Designing a minibinder for a sugar phosphotransferase IIA component

How can a small protein grip a surface that mixes greasy side chains with polar groups? It has to cover the first while replacing the hydrogen bonds that the second make with water. That is the problem posed by this site on the IIA component of a mannose/fructose/sorbose family phosphotransferase system (PTS) from Erysipelotrichales.

Target sequence: MQNSLLVITHGAFAQALLSTAEMIFGEQKNISSLTLMPGMQIEDFRLKIEDYIVKHENDNILILVDLLSGSPFNSVIPQLQNERIYVVTGVNLPMLLEVGMQKDKIGFEELCSLAKTSGIAGIVTKDDILKGSE

Starting binder: MTFKEIVREAMKKAFKDEEIDEEEFEELYEELEKKAIQVFEDNKANLEGATEEEYEEYANRQLARILAANANIKAYEIYKKRGGGVPEFIDFN

Co-folded model of the target and the binder:
Amino acid sequence: MQNSLLVITHGAFAQALLSTAEMIFGEQKNISSLTLMPGMQIEDFRLKIEDYIVKHENDNILILVDLLSGSPFNSVIPQLQNERIYVVTGVNLPMLLEVGMQKDKIGFEELCSLAKTSGIAGIVTKDDILKGSE
Amino acid sequence: MTFKEIVREAMKKAFKDEEIDEEEFEELYEELEKKAIQVFEDNKANLEGATEEEYEEYANRQLARILAANANIKAYEIYKKRGGGVPEFIDFN
């Protein structure tokens, strides 16, 4: 089974994040976005997720979501009993870059763990940086 | 009302149509809360220098989102077994 990435967020954030990632690591296959736009019915959004999952029935799917317990996250809940589907919240550019570059090179379990660790590791402060130069 | 209290009240509403008495509800809530606390403890920020009150506010905000996710997942499992659709989830937007 191949690994596919699906970025799901409020508004246009998922599209912007994916477009930005592609500027940096180039165009990648099997990375997609779905956006919950103002005025969209939640049931219609859940159906879009279902359609994606059916279309990728032979894939492991790592879903990267903006906020825990927000509407996009809740729309994934019906899918979480499926062993080939995994979710990570708090998506950021370091997370998407790393899992995007590695998705075709490592196994799904390792990829899912990498999402969390790379998203966190990509966040540093001024103090962290200045310590490194001392 | 704390974020945990908000989630608890929403759970009562979400599980109202289920065949769960008060004792079963309390046991379920305690189980979900215990799991949420563990997730929070495994991932919490240090917040060095925060007062006890400041830390408690931070903790309550984080726990509410985790507990809501746990409650929503459990609610979906129950609705699916009954042939139901998707329940009304606890939603922080």

Every structure here is a model, and every verdict on binding is a prediction from a computed interface score, not a measurement.

The 93-residue binder meets the target mainly through its third helix and the tail that follows. Each candidate is compared with the parent sequence, the best design so far. Target residues are always labelled as such; all others are the binder's.

1. Problem: In the third helix, R65 rests on target L68 and hydrogen-bonds to its backbone, while its own backbone bonds to target S69. In the tail, F89 lies against target N74 and I77, and the backbone of I90 bonds to target N74. What does R65L/F89R/I90M do? Solution: It is far inferior by the score and is dropped. The model cannot place this candidate reliably. Losing arginine's hydrogen bond and putting a charge beside target I77 are both plausible costs.

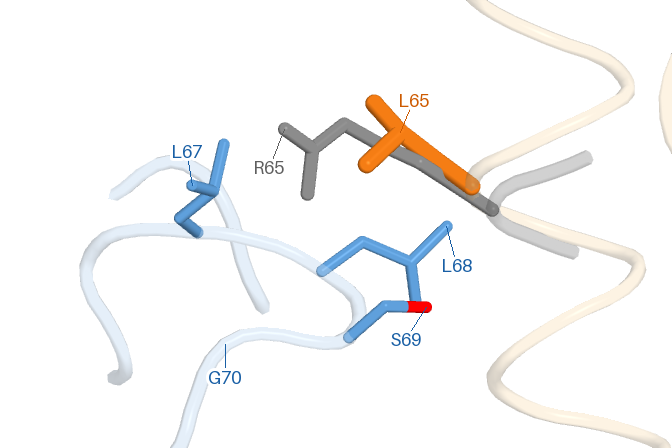
R65L near target L67, L68, S69 and G70, with the old side chain gray, the new one orange and target residues blue. The close-ups each come from a single predicted structure, whose polar contacts are dashed; the discussion ignores those that don't recur across predictions.

2. Problem: E77 and K80, late in the third helix, only graze target Q81. How does E77Q/K80E fare? Solution: It is level by the score, so the parent sequence stays. Q77 holds no lasting contact, while E80 hydrogen-bonds to target Q81. A bond at this edge may do little more than replace one with water.

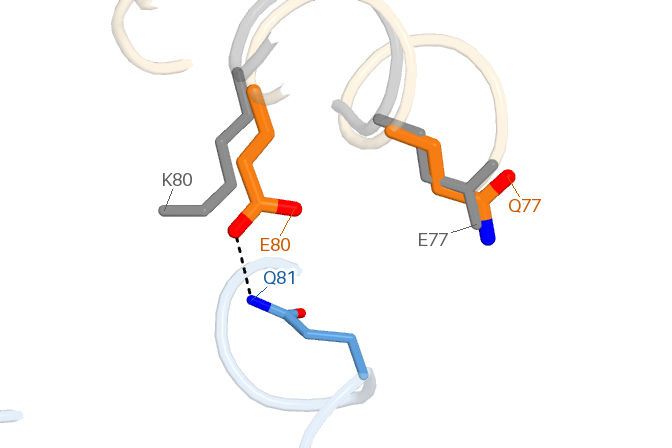
K80E and E77Q near target Q81.

3. Problem: I73 in the third helix sits against target I77 and L80, and F89 covers target N74 and I77. What follows from I73L/F89L? Solution: The candidate underperforms badly in silico and is discarded, with no dependable binding mode. Both positions remain hydrophobic, which suggests that shape matters: leucine branches differently from isoleucine and lacks phenylalanine's flat face.

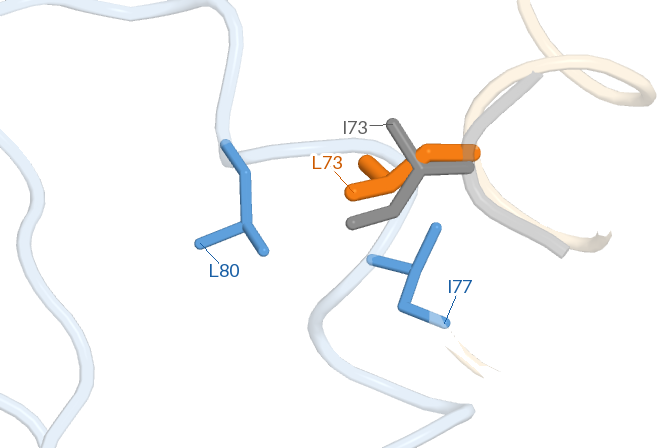
I73L near target I77 and L80.

4. Problem: A68 in the third helix brushes target S69, F89 contacts target N74 and I77, and I90 makes its backbone bond to target N74. Where does A68D/F89Y/I90L land? Solution: Far inferior by the score, it is set aside. Its placement is uncertain. The new carboxylate or hydroxyl might be shielded from water without finding a partner, but no mutation is isolated.

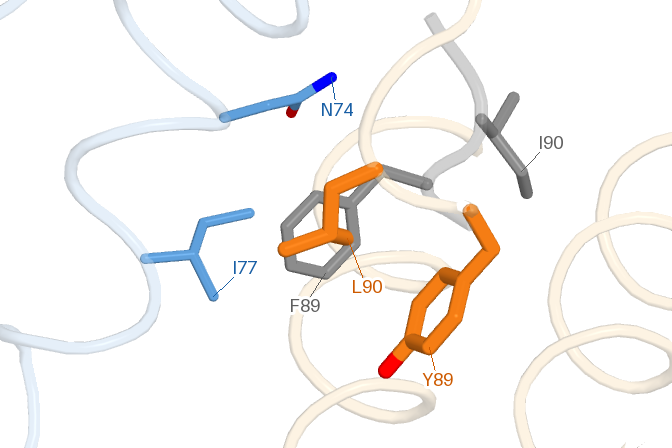
I90L and F89Y near target N74 and I77, with the variant laid onto the earlier design's pose.

5. Problem: I90 bonds to target N74 through its backbone, and the terminal N93 lightly touches target H10, G70 and S71. What comes of I90F/N93Q? Solution: It ties in silico and is not adopted. F90 keeps the backbone bond, and Q93 skims target H10. Elsewhere, V86 reaches target P78, and A69 and F92 add contact with target S69, but R65 loses its hold on target L68 and S69. These shifts may cancel.

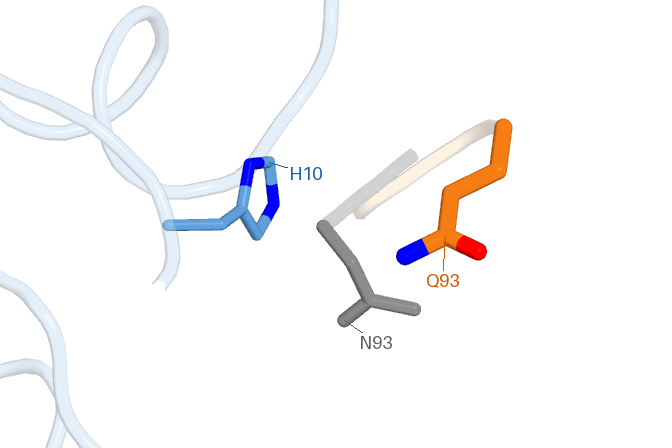
N93Q near target H10, with the old binder laid onto the new pose.

6. Problem: A68, E77 and N93 make only glancing contacts, with target S69, target Q81 and target H10, G70 and S71 respectively. What is the effect of A68L/E77Q/N93L? Solution: It underperforms in silico and is rejected. No trustworthy complex emerges. E77Q was tolerated in candidate 2, so suspicion falls on the leucines, each of which brings a greasy group near polar target residues.

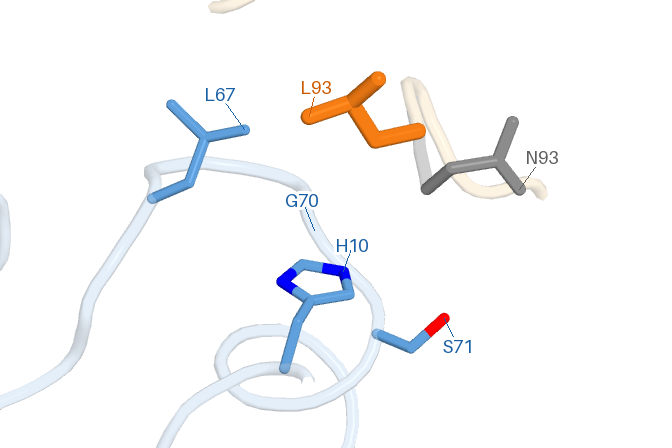
N93L near target H10, L67, G70 and S71.

7. Problem: In the third helix, A69 nestles against target L68 and F73 and makes a backbone bond to target S69, while Y76 lies on target I77 and P78. How does A69M/Y76H compare? Solution: It is inferior by the score and is not kept. The model leaves its position unresolved. Methionine may overfill alanine's space, and histidine offers a smaller, more polar ring to a hydrophobic patch.

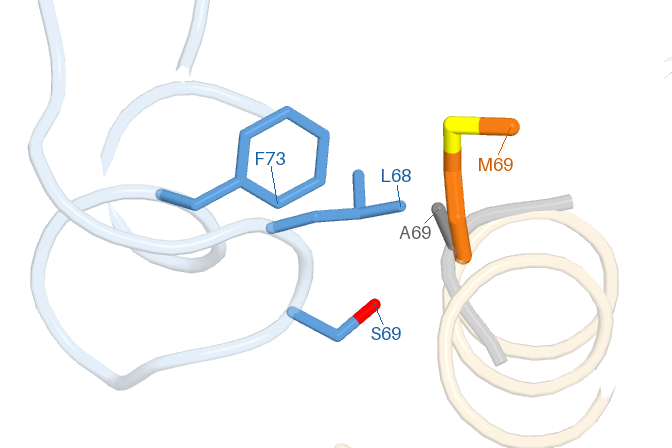
A69M near target L68, S69 and F73.

8. Problem: The tail still has I90 bonded by its backbone to target N74, and N93 grazing target H10, G70 and S71. What does I90Y/N93Q do? Solution: It outperforms in silico and becomes the parent sequence. Y90 keeps the backbone bond, Q93 has no persistent contact, and V86 gains target P78. Only tyrosine's hydroxyl separates this from candidate 5, and this time the R65 contacts survive. The hydroxyl has no evident target partner, so its effect is probably indirect.

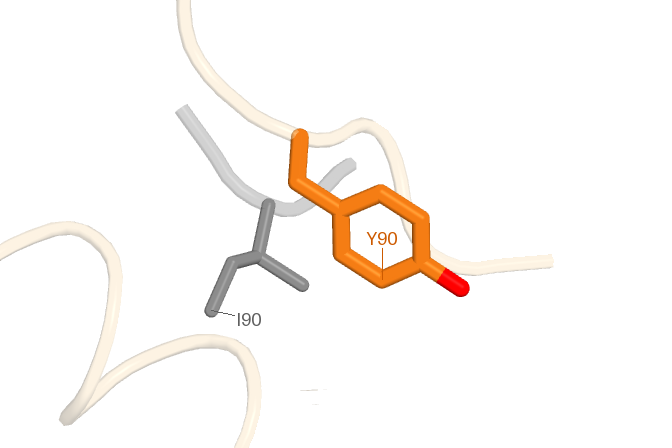
I90Y, with no target residue close enough to be drawn.

9. Problem: Neither K35 in the second helix nor N70 in the third keeps contact with the target. What happens with K35E/N70L? Solution: Superior by the score, it takes over as the parent sequence. The new residues also stay off the target, so contacts do not explain the gain. Leucine favors helices more than asparagine does and might steady the binding helix, though the charge reversal could also contribute.

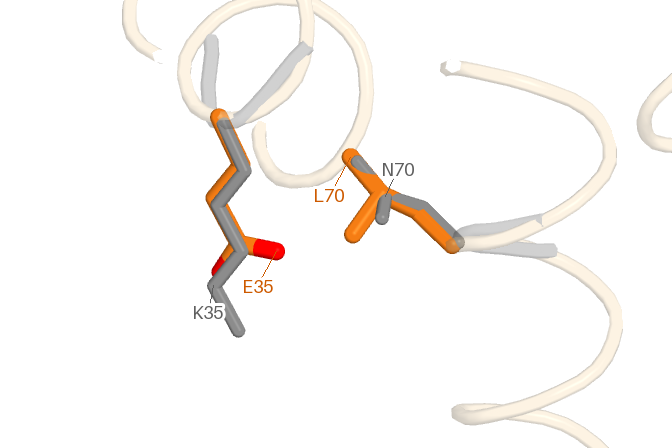
K35E and N70L, with no target residue close enough to be drawn.

10. Problem: R65 now lies along target L67 and L68 and retains its hydrogen bonds. In the tail, D91 touches and bonds to target S71, and F92 pairs backbones with target S69. How does R65L/D91L/F92S fare? Solution: It underperforms by a wide margin in silico and is dropped. L65 keeps only the backbone bond to target S69, L91 touches target S71 without bonding, and S92 merely brushes target S69. The combined loss of hydrogen bonds and packing probably explains the fall.

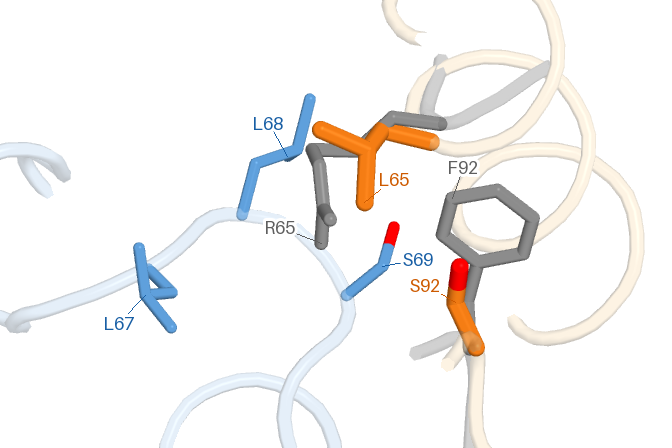
R65L and F92S near target L67, L68 and S69.

11. Problem: R65 engages target L67, L68 and S69, V86 in the tail rests on target R46 and P78, and Y90 has its backbone bond to target N74. What about R65Q/V86P/Y90F? Solution: The candidate is far inferior by the score, and the parent sequence stands. Q65 retains just the backbone bond to target S69, and P86 only grazes target R46. F90 keeps its bond and F89 gains target P78. Glutamine seems too short to replace arginine, although the other mutations may share the cost.

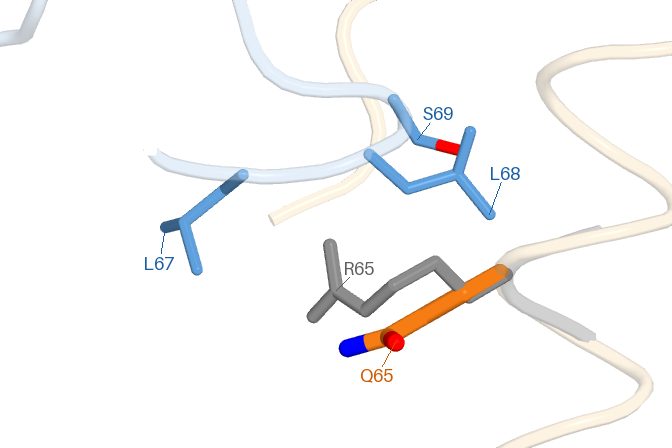
R65Q near target L67, L68 and S69.

12. Problem: F89 covers target N74 and I77, and D91 hydrogen-bonds to target S71. What results from F89W/D91T? Solution: It underperforms heavily in silico and is discarded. W89 extends its reach to target P78, but T91 only skims target S69, S71 and N74. The wider ring apparently cannot repay the lost hydrogen bond, or is itself an awkward fit.

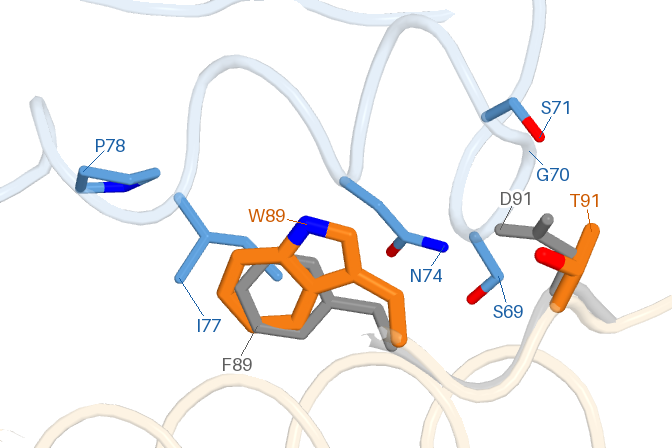
F89W and D91T near target S69, G70, S71, N74, I77 and P78.

13. Problem: In the third helix, I66 now just brushes target L68, while A69 sits against target L68 and F73 and bonds to target S69. Where does I66W/A69W land? Solution: It is far inferior by the score and is rejected. The model finds no convincing way to dock it. Tryptophans on neighboring turns may hold the helix off the target, consistent with the crowding suspected for A69M.

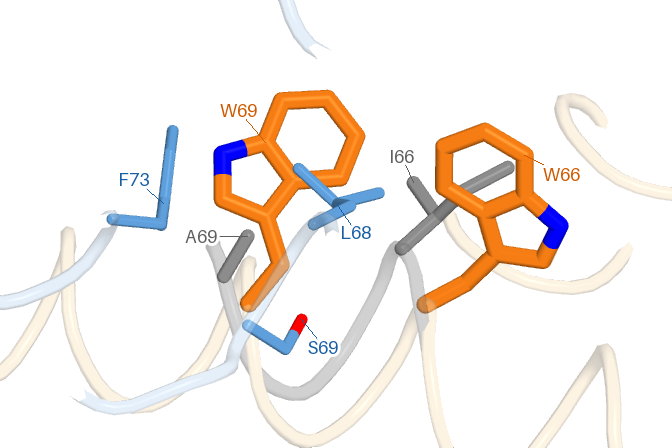
A69W and I66W near target L68, S69 and F73.

14. Problem: Also in the third helix, Q62 has no regular target contact, and A68 lightly touches target S69. What does Q62T/A68F do? Solution: It underperforms severely in silico and is set aside. T62 stays off the target and F68 still only grazes target S69, so the contacts offer no explanation. Threonine's poor helix preference or phenylalanine's bulk could disturb the binder itself.

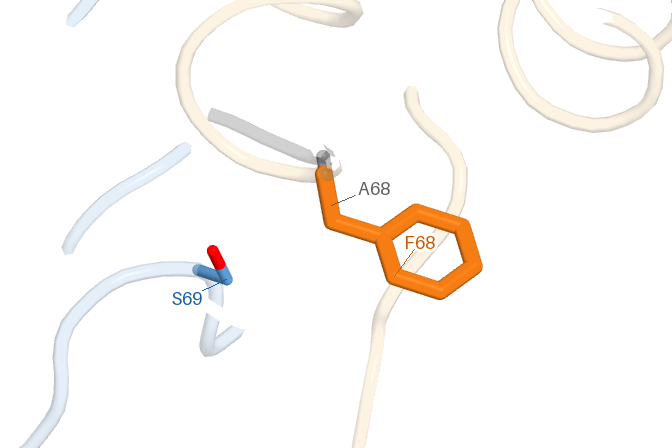
A68F near target S69.

15. Problem: N72 in the third helix hydrogen-bonds to target N74, as does the backbone of Y90, while I73 contacts target I77 and L80. How does N72D/I73Y/Y90E compare? Solution: Far inferior by the score, it is not kept. Its binding geometry is uncertain. Aspartate lacks asparagine's hydrogen-bond donor, tyrosine may fit poorly in isoleucine's place, and glutamate removes the ring at 90; any of these could matter.

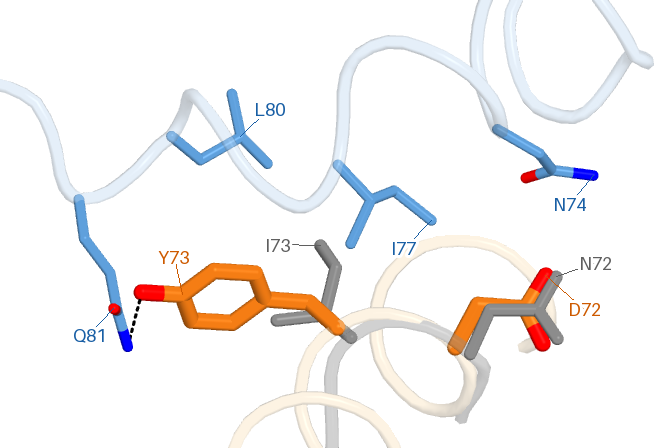
I73Y and N72D near target N74, I77, L80 and Q81.

16. Problem: E54 in the third helix and Q93 at the terminus make no lasting target contact, and F92 pairs backbones with target S69. What follows from E54Q/F92M/Q93N? Solution: It is superior by the score and becomes the parent sequence. Q54 remains off the target. M92 keeps the backbone pairing and also presses against target S69. The restored N93 rests on target H10 and hydrogen-bonds to it and to target S71, including that residue's backbone. Asparagine made only light contact at the start, so flexible methionine may help seat the tail, though no mutation is isolated.

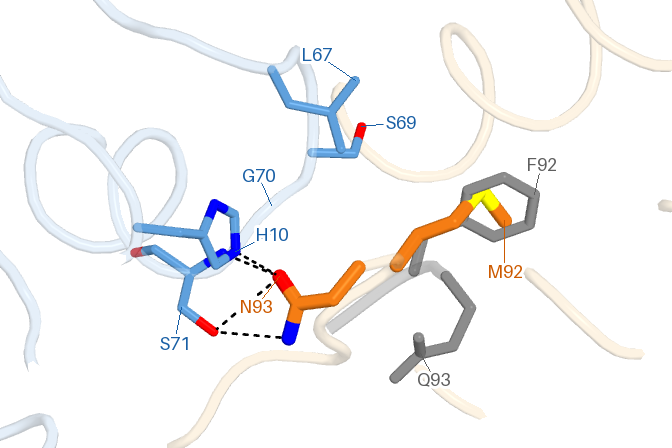
F92M and Q93N near target H10, L67, S69, G70 and S71.

17. Problem: E77 grazes target Q81, and D91 now hydrogen-bonds to target S71 and N74 while resting on the former. What is the effect of E77R/D91S? Solution: It underperforms in silico, so the parent sequence stays. R77 keeps no contact, and S91 bonds only to target S71. Serine is probably too short to bridge the target residues as aspartate does, though the charge reversal may also count.

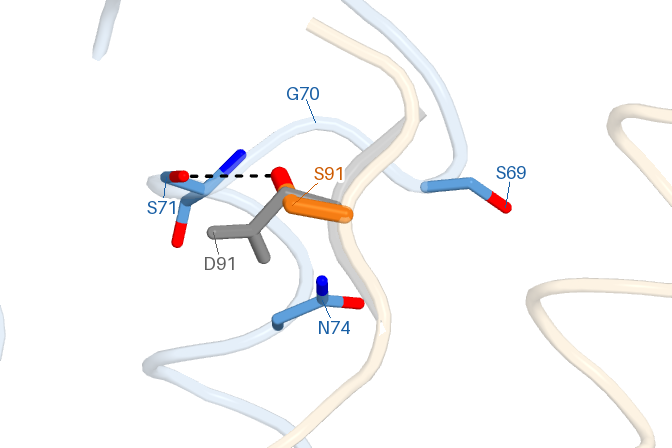
D91S near target S69, G70, S71 and N74.

The best design is candidate 16. It is far superior to the start by the score, and its interface is predicted with confidence. It carries K35E/E54Q/N70L/I90Y/F92M.

Final binder: MTFKEIVREAMKKAFKDEEIDEEEFEELYEELEKEAIQVFEDNKANLEGATEEQYEEYANRQLARILAALANIKAYEIYKKRGGGVPEFYDMN

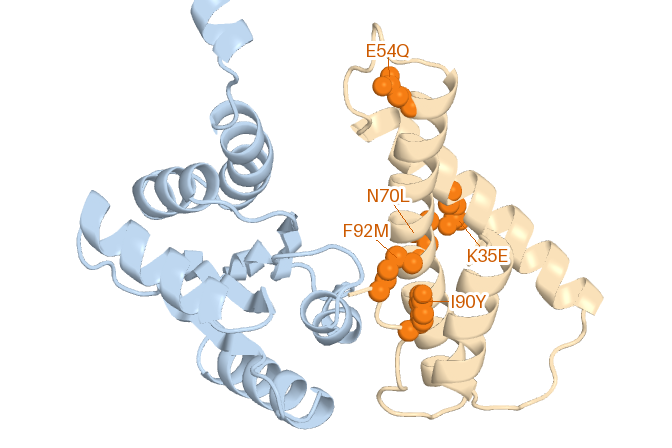
The final complex, with the target pale blue, the binder pale orange and side chains that differ from the start as orange spheres.

What does this target want? Along the third helix, the predictions favor a long arginine at 65 to cover target L67 and L68 and bond to the backbone there, and a small alanine at 69 against target L68 and F73. They favor asparagine at 72 for target N74, with isoleucine at 73 and tyrosine at 76 over target I77, P78 and L80. N43 in the second helix adds a bond to target K116.

In the tail, the favored arrangement is hydrophobic V86 and F89 against the target, tyrosine at 90, then aspartate, methionine and asparagine at 91 to 93. Side chains and backbone together form a hydrogen-bond network with target H10, S69, S71 and N74.

The predictions argue against enlarging A68 or A69, reshaping I73 or F89, and replacing R65 or D91. Since these mutations all came in combinations, each warning is provisional.